# Designing a minibinder for a lipoyl-binding domain

Let's begin with a phenylalanine. It sits on a strand of our target, a lipoyl-binding domain-containing protein from Lacticaseibacillus saniviri, and offers its aromatic ring to a helical minibinder of 85 residues. Every structure and binding outcome here is a computational estimate, and none has been measured.

Here is the target sequence: MAYFWQEEQADGTTKLGLTTEAQEELGQIKFVDLPDIGDQVTVDEPLFAVEAEKAVLDLDSPITGQVMQVHAALADQPELLNDMSQKQNWVVTVKQPK

And here is the starting binder: EEEEEEEEELEQRYFRRYWEILKSLLKRRFPGYGKEISREVRRRFFYFIRYFRRRGRFDPEEFEERFRRFARNLMEYVKRLARRR

That phenylalanine is target Phe31, and side chains from the binder's first and second helices gather around it. Nearby, the target presents small nonpolar residues, including Ala49 and Val56, along with the acidic Asp33, Glu51 and Asp58. Each trial makes one replacement in the binder and is compared with the best design so far, which we'll call the baseline.

## Trial 1: R42V

We start on helix 2 with R42V, which ranks about level with the baseline. Binder Arg42 lies against target Asp33 and Ala49 and forms salt bridges with Asp33 and Asp58. Valine only grazes these residues, while binder Phe46 picks up contact with target Val32. The salt bridges seem dispensable in this variant, but nothing improves, so arginine stays.

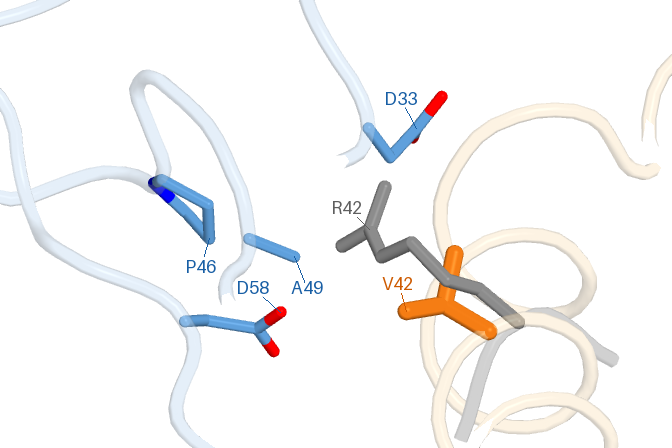
R42V beside target Asp33, Ala49 and Asp58, with the old side chain gray, the new one orange and target residues blue. In every panel, a dashed line is a polar contact in that particular model; the text goes by what most predictions agree on, which may be fewer bonds.

## Trial 2: R53D

Further along helix 2, R53D is far inferior by the score. Binder Arg53 rests on target Lys30 and Glu51 and pairs its positive charge with Glu51. With aspartate, the model finds no reliable arrangement of the complex. A short acidic side chain plausibly gives up the reach to Glu51 and turns attraction into repulsion.

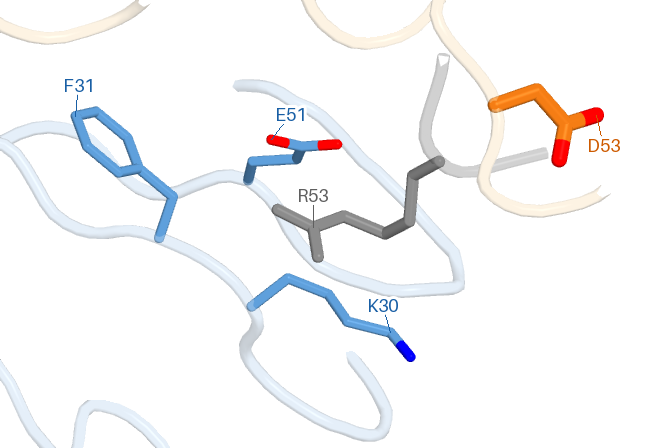
R53D with target Lys30, Phe31 and Glu51.

## Trial 3: R53L

At the same position, R53L makes the design far less likely to bind, by the model. Leucine cannot reproduce arginine's salt bridge to target Glu51, and again the binder cannot be placed with confidence. Since a neutral residue also fares badly, repulsion alone is an insufficient explanation. The position probably needs arginine's length, its charge, or both.

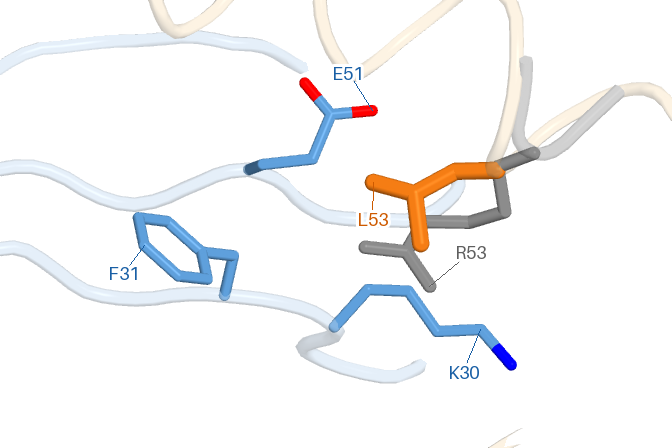
R53L near target Lys30, Phe31 and Glu51.

## Trial 4: Q12L

Over on helix 1, Q12L leaves the ranking essentially unchanged. Binder Gln12 hydrogen-bonds to the backbone of target Lys30, whereas leucine leans on target Phe31 and Asp76. Elsewhere, binder Arg39 loses its salt bridge to target Asp58. New packing may offset the lost polar contacts, and we keep glutamine.

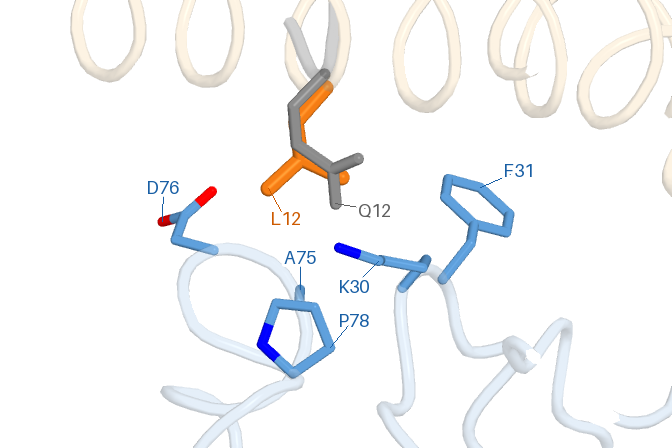
Q12L among target Lys30, Phe31, Ala75, Asp76 and Pro78.

## Trial 5: F45Y

F45Y, on helix 2, ranks lower. Binder Phe45 sits against target Phe31, but tyrosine holds no consistent contact with the target. The only chemical difference is a hydroxyl group, which may be hard to accommodate among nonpolar neighbours without a hydrogen-bonding partner.

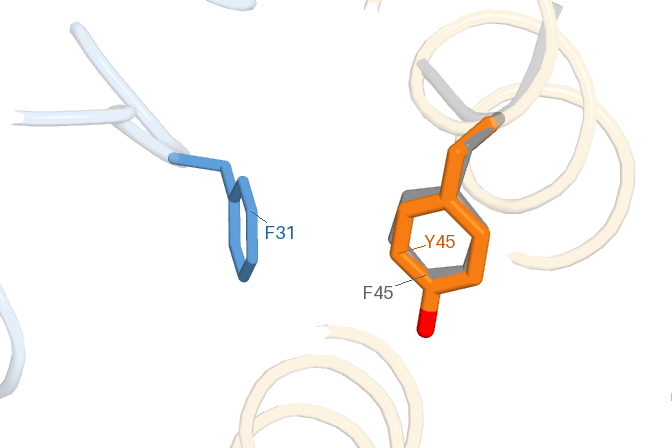
F45Y next to target Phe31.

## Trial 6: R39H

By the score, R39H on helix 2 is inferior to the baseline. Binder Arg39 lies along Pro46, in a target loop, and forms a salt bridge with target Asp58. Histidine still reaches Asp58 through a hydrogen bond, but it leaves Pro46. Packing and charge change together here, so either could be responsible.

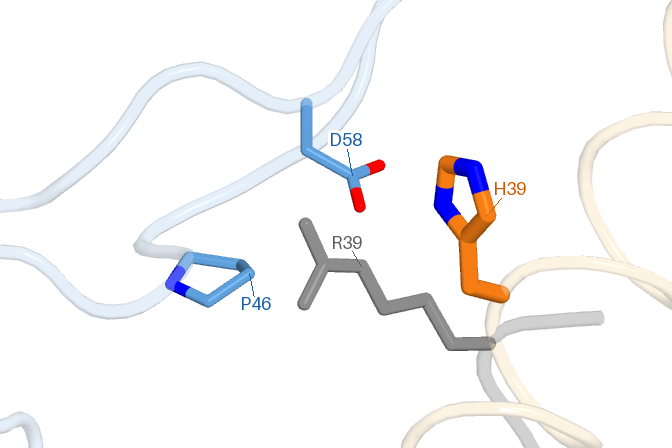
R39H with target Pro46 and Asp58.

## Trial 7: R39M

With R39M, the design is about as likely to bind as the baseline, by the model. Methionine gives up the salt bridge to target Asp58 but preserves the contact with Pro46. Set that beside histidine, and we can infer that a long, flexible side chain against the proline matters more than the charge. The baseline retains Arg39.

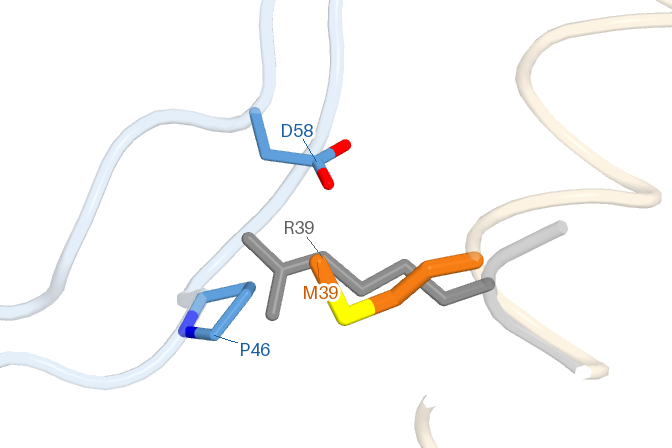
R39M alongside target Pro46 and Asp58.

## Trial 8: F15L

Back on helix 1, F15L ranks lower. Both binder Phe15 and the leucine touch target Phe31, so the contacts alone don't explain the drop. Perhaps a broad aromatic ring fits against another ring better than a branched aliphatic group does.

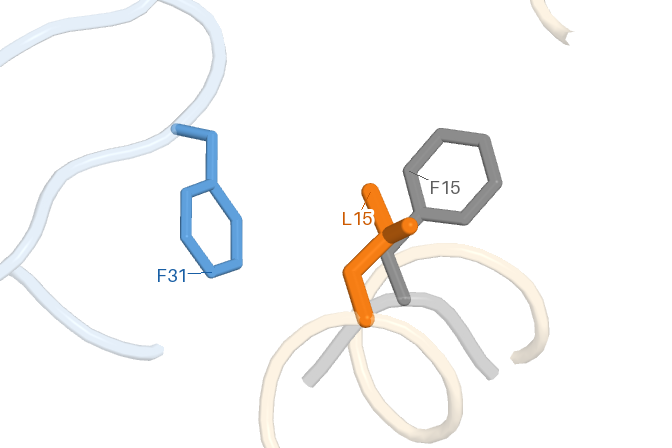
F15L beside target Phe31.

## Trial 9: R50Q

The model judges R50Q, on helix 2, less likely to bind. Binder Arg50 forms a salt bridge with target Glu51, hydrogen-bonds to the backbone of Ala52 and Glu53, and rests on Val56. Glutamine merely brushes Glu51, Ala52 and Val56. Although polar, it is shorter and uncharged, and apparently cannot sustain this network.

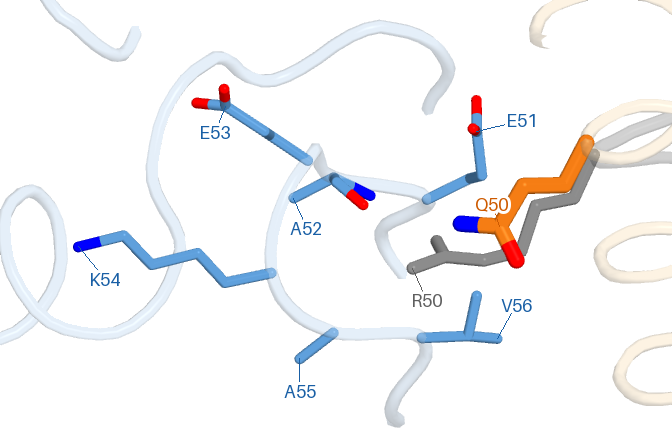
R50Q with the target stretch from Glu51 to Val56.

## Trial 10: R42L

R42L, also on helix 2, ranks far lower. Where binder Arg42 bridges target Asp33 and Asp58, leucine leaves us without a dependable model of the complex. Remember that valine is tolerated here, so lost charge cannot be the whole story. Leucine's size or shape may fit poorly, but we have no contacts to confirm that.

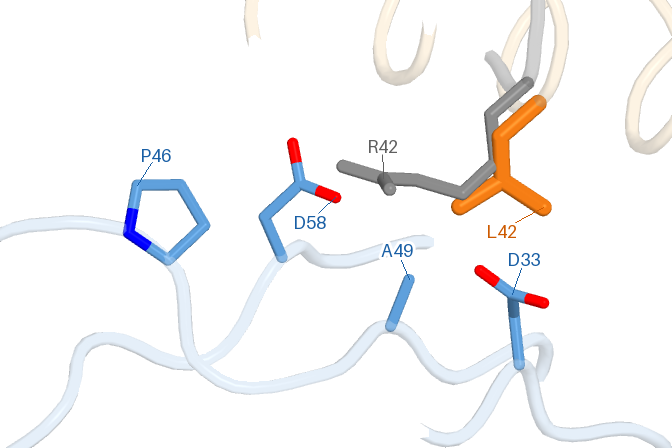
R42L near target Asp33, Pro46, Ala49 and Asp58.

## Trial 11: W19Q

On helix 1, W19Q is inferior by the score. Binder Trp19 covers target Phe31 and Asp33 and hydrogen-bonds to Asp33. Glutamine keeps a hydrogen bond to Asp33 and still meets Phe31, but the packing against Asp33 goes, and binder Phe45 loses its hold on target Phe31. The large indole ring may therefore help organize its aromatic neighbours.

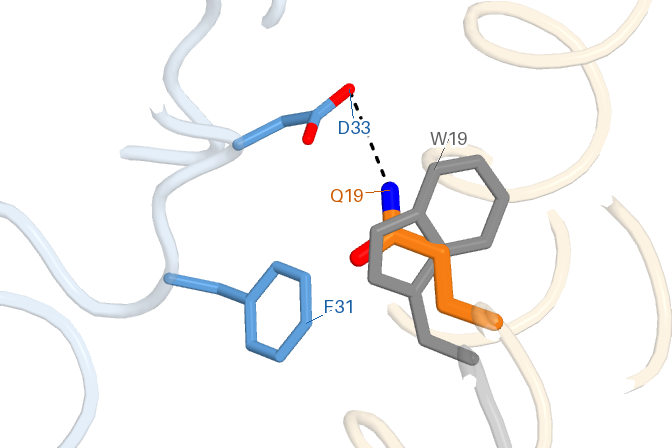
W19Q with target Phe31 and Asp33.

## Trial 12: F46V

F46V, in the middle of helix 2, is far less likely to bind, by the model. Binder Phe46 spreads across the target's strands, touching Phe31, Asp33, Ala49, Val50, Glu51 and Val56. With valine, no trustworthy placement emerges. The smaller side chain probably leaves the centre of the interface underfilled.

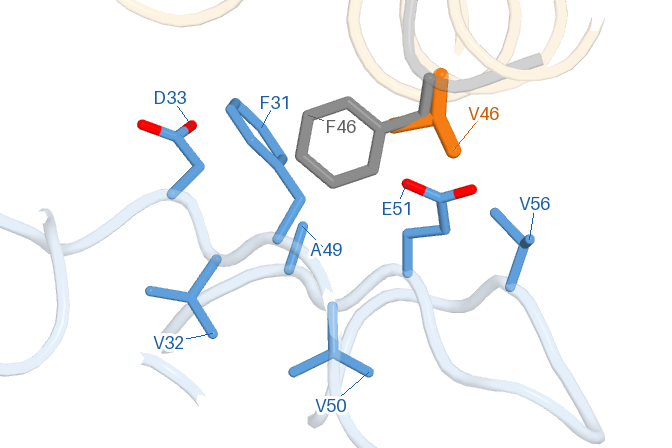
F46V amid target Phe31, Asp33, Ala49, Val50, Glu51 and Val56.

## Trial 13: I21R

I21R, on helix 1, ranks higher and becomes the new baseline. Neither isoleucine nor arginine makes a lasting contact with the target, so direct contacts don't explain the gain. An effect on the binder's own structure is possible, as is a longer-range attraction to this acidic site.

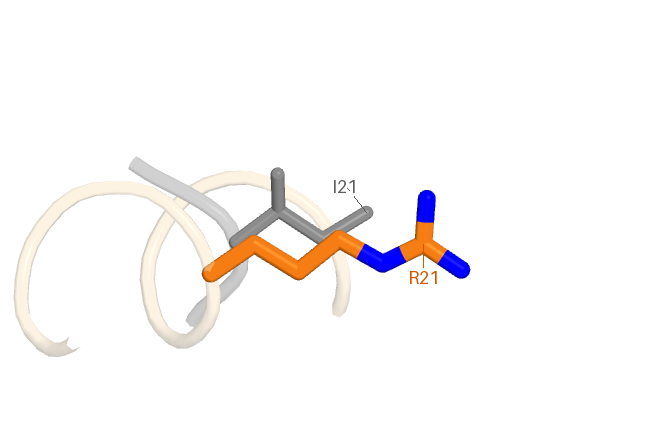
I21R, with no target residue close enough to be drawn.

## Trial 14: F46W

Against the baseline carrying Arg21, F46W is far inferior by the score. Phenylalanine nestles among target Phe31, Ala49, Val56 and their neighbours, whereas tryptophan yields no convincing bound arrangement. A smaller residue and a larger aromatic one have now both fared badly, which suggests a space closely matched to a phenyl ring.

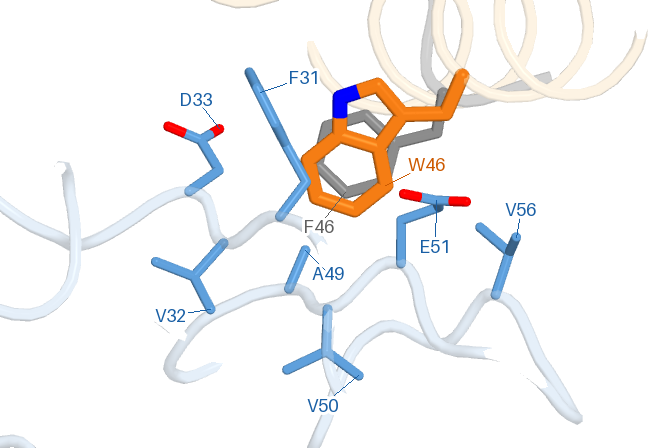
F46W among target Phe31, Asp33, Ala49, Val50, Glu51 and Val56.

## Trial 15: R16V

R16V, on helix 1, ranks far lower. In the current baseline, binder Arg16 lies against target Phe31 and Ala75 and hydrogen-bonds to the backbone of Val32 and Ala75. Valine makes only glancing contact with Phe31, Ala75 and Asp76, and binder Arg39 comes away from target Pro46. Arginine seems suited to spanning a target strand and helix, while valine's side chain is short and offers no hydrogen bonds.

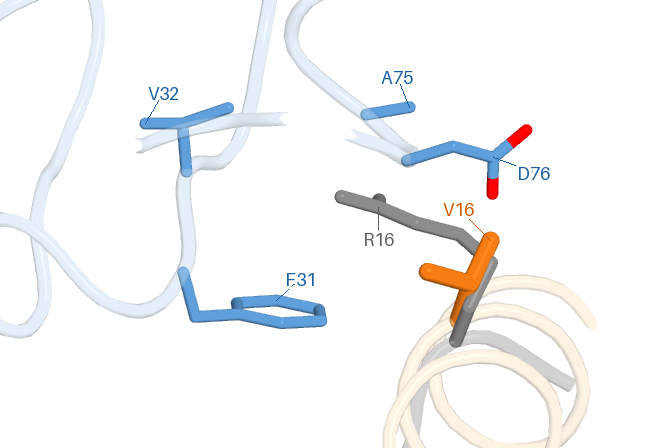
R16V with target Phe31, Val32, Ala75 and Asp76.

## Trial 16: Y47P

Binding is less likely, by the model, with Y47P on helix 2. Binder Tyr47 leans on target Val56, a contact that proline loses. Binder Arg50 also trades its salt bridge to target Glu51 for simple packing. A new salt bridge from binder Lys27 to target Asp36 and a hydrogen bond from binder Lys35 to target Thr42 do not make up the difference. Proline lacks the backbone hydrogen that helices rely on, so it may distort helix 2.

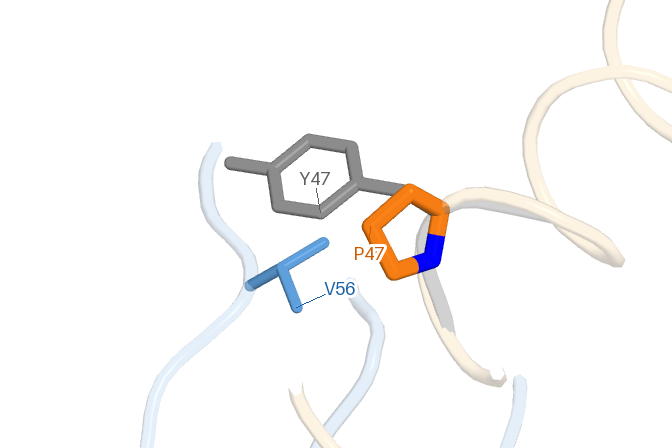
Y47P beside target Val56.

## Trial 17: F52Q

F52Q, on helix 2, is superior by the score, and we carry it forward with I21R. Neither the old nor the new side chain engages the target consistently, although binder Arg50 gains packing against target Glu51. That could reflect a small adjustment of the helix, but the contacts do not establish the cause.

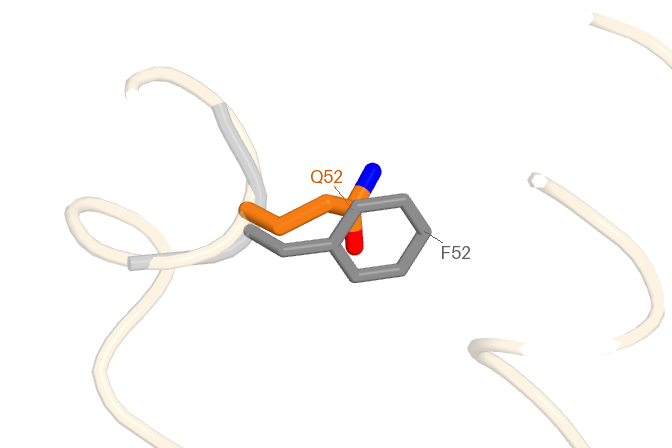
F52Q, with no target residue near enough to appear.

## Trial 18: E1S

In the loop at the binder's amino terminus, E1S ranks higher and joins the baseline. Glutamate and serine both lack any persistent target contact, so the interface offers no explanation. Removing a negative charge might help near an acidic target, or serine might better suit the start of the helix.

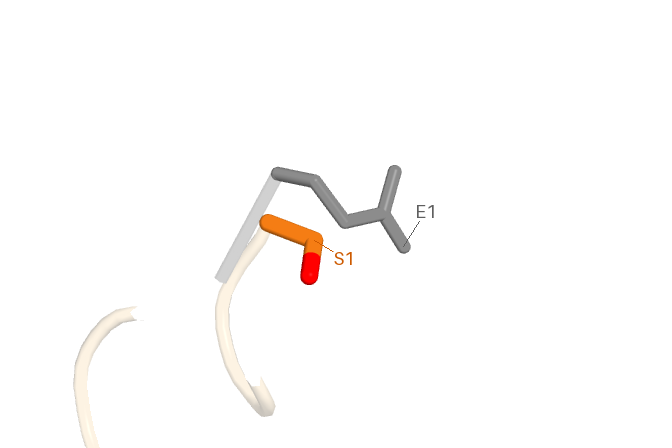
E1S, with no target residue within drawing distance.

## Trial 19: N73E

On helix 3, N73E is roughly equal to the baseline by the score, and asparagine stays. Neither side chain has a stable contact with the target. Notice that adding a negative charge has no clear cost here, which cautions us against explaining the earlier gains by net charge alone.

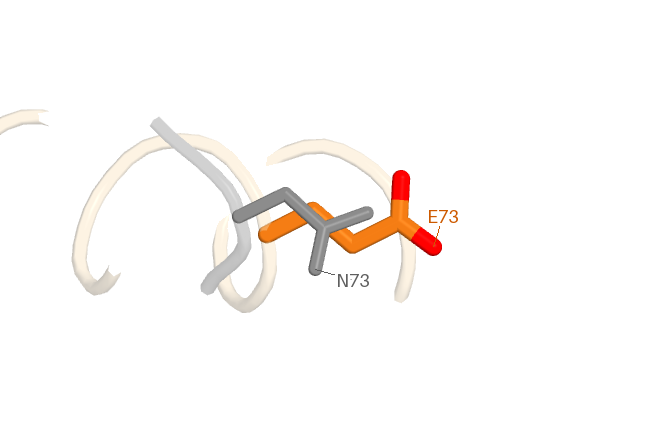
N73E, with no target residue close enough to show.

## The design with E1S, I21R and F52Q

The best design overall has this sequence: SEEEEEEEELEQRYFRRYWERLKSLLKRRFPGYGKEISREVRRRFFYFIRYQRRRGRFDPEEFEERFRRFARNLMEYVKRLARRR

It ranks far higher than the start, and its interface is predicted with confidence. None of the retained replacements makes steady contact with the target, and all the original interface residues remain. The modelled complex also shows salt bridges from binder Lys23 to target Asp33 and from binder Lys35 to target Glu45, which we cannot assign to any single replacement.

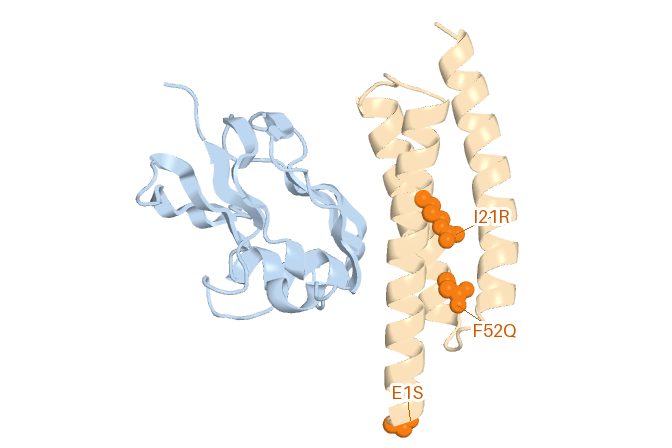
The whole final complex, with the target pale blue, the binder pale orange and the side chains changed by E1S, I21R and F52Q as orange spheres.

## What this target wants from a binder

So what should you take away? The predictions favor aromatic side chains around target Phe31: phenylalanine at binder positions 15 and 45, tryptophan at 19, and above all phenylalanine at 46, where both valine and tryptophan rank far lower.

Around that centre, they favor long arginine side chains. Binder Arg16 reaches the target backbone at Val32 and Ala75, while binder Arg50 and Arg53 pair with target Glu51. There is more freedom at position 12, which accepts leucine, and at 39, where methionine preserves the contact with target Pro46. Position 42 tolerates valine but not leucine, so treat even similar side chains separately.

By these predictions, you should avoid resizing Phe46, replacing Arg16, Arg50 or Arg53 with shorter neutral or acidic residues, adding a hydroxyl at 45, or putting proline at 47. With that interface intact, the model favors changes outside the contact surface, here serine at 1, arginine at 21 and glutamine at 52.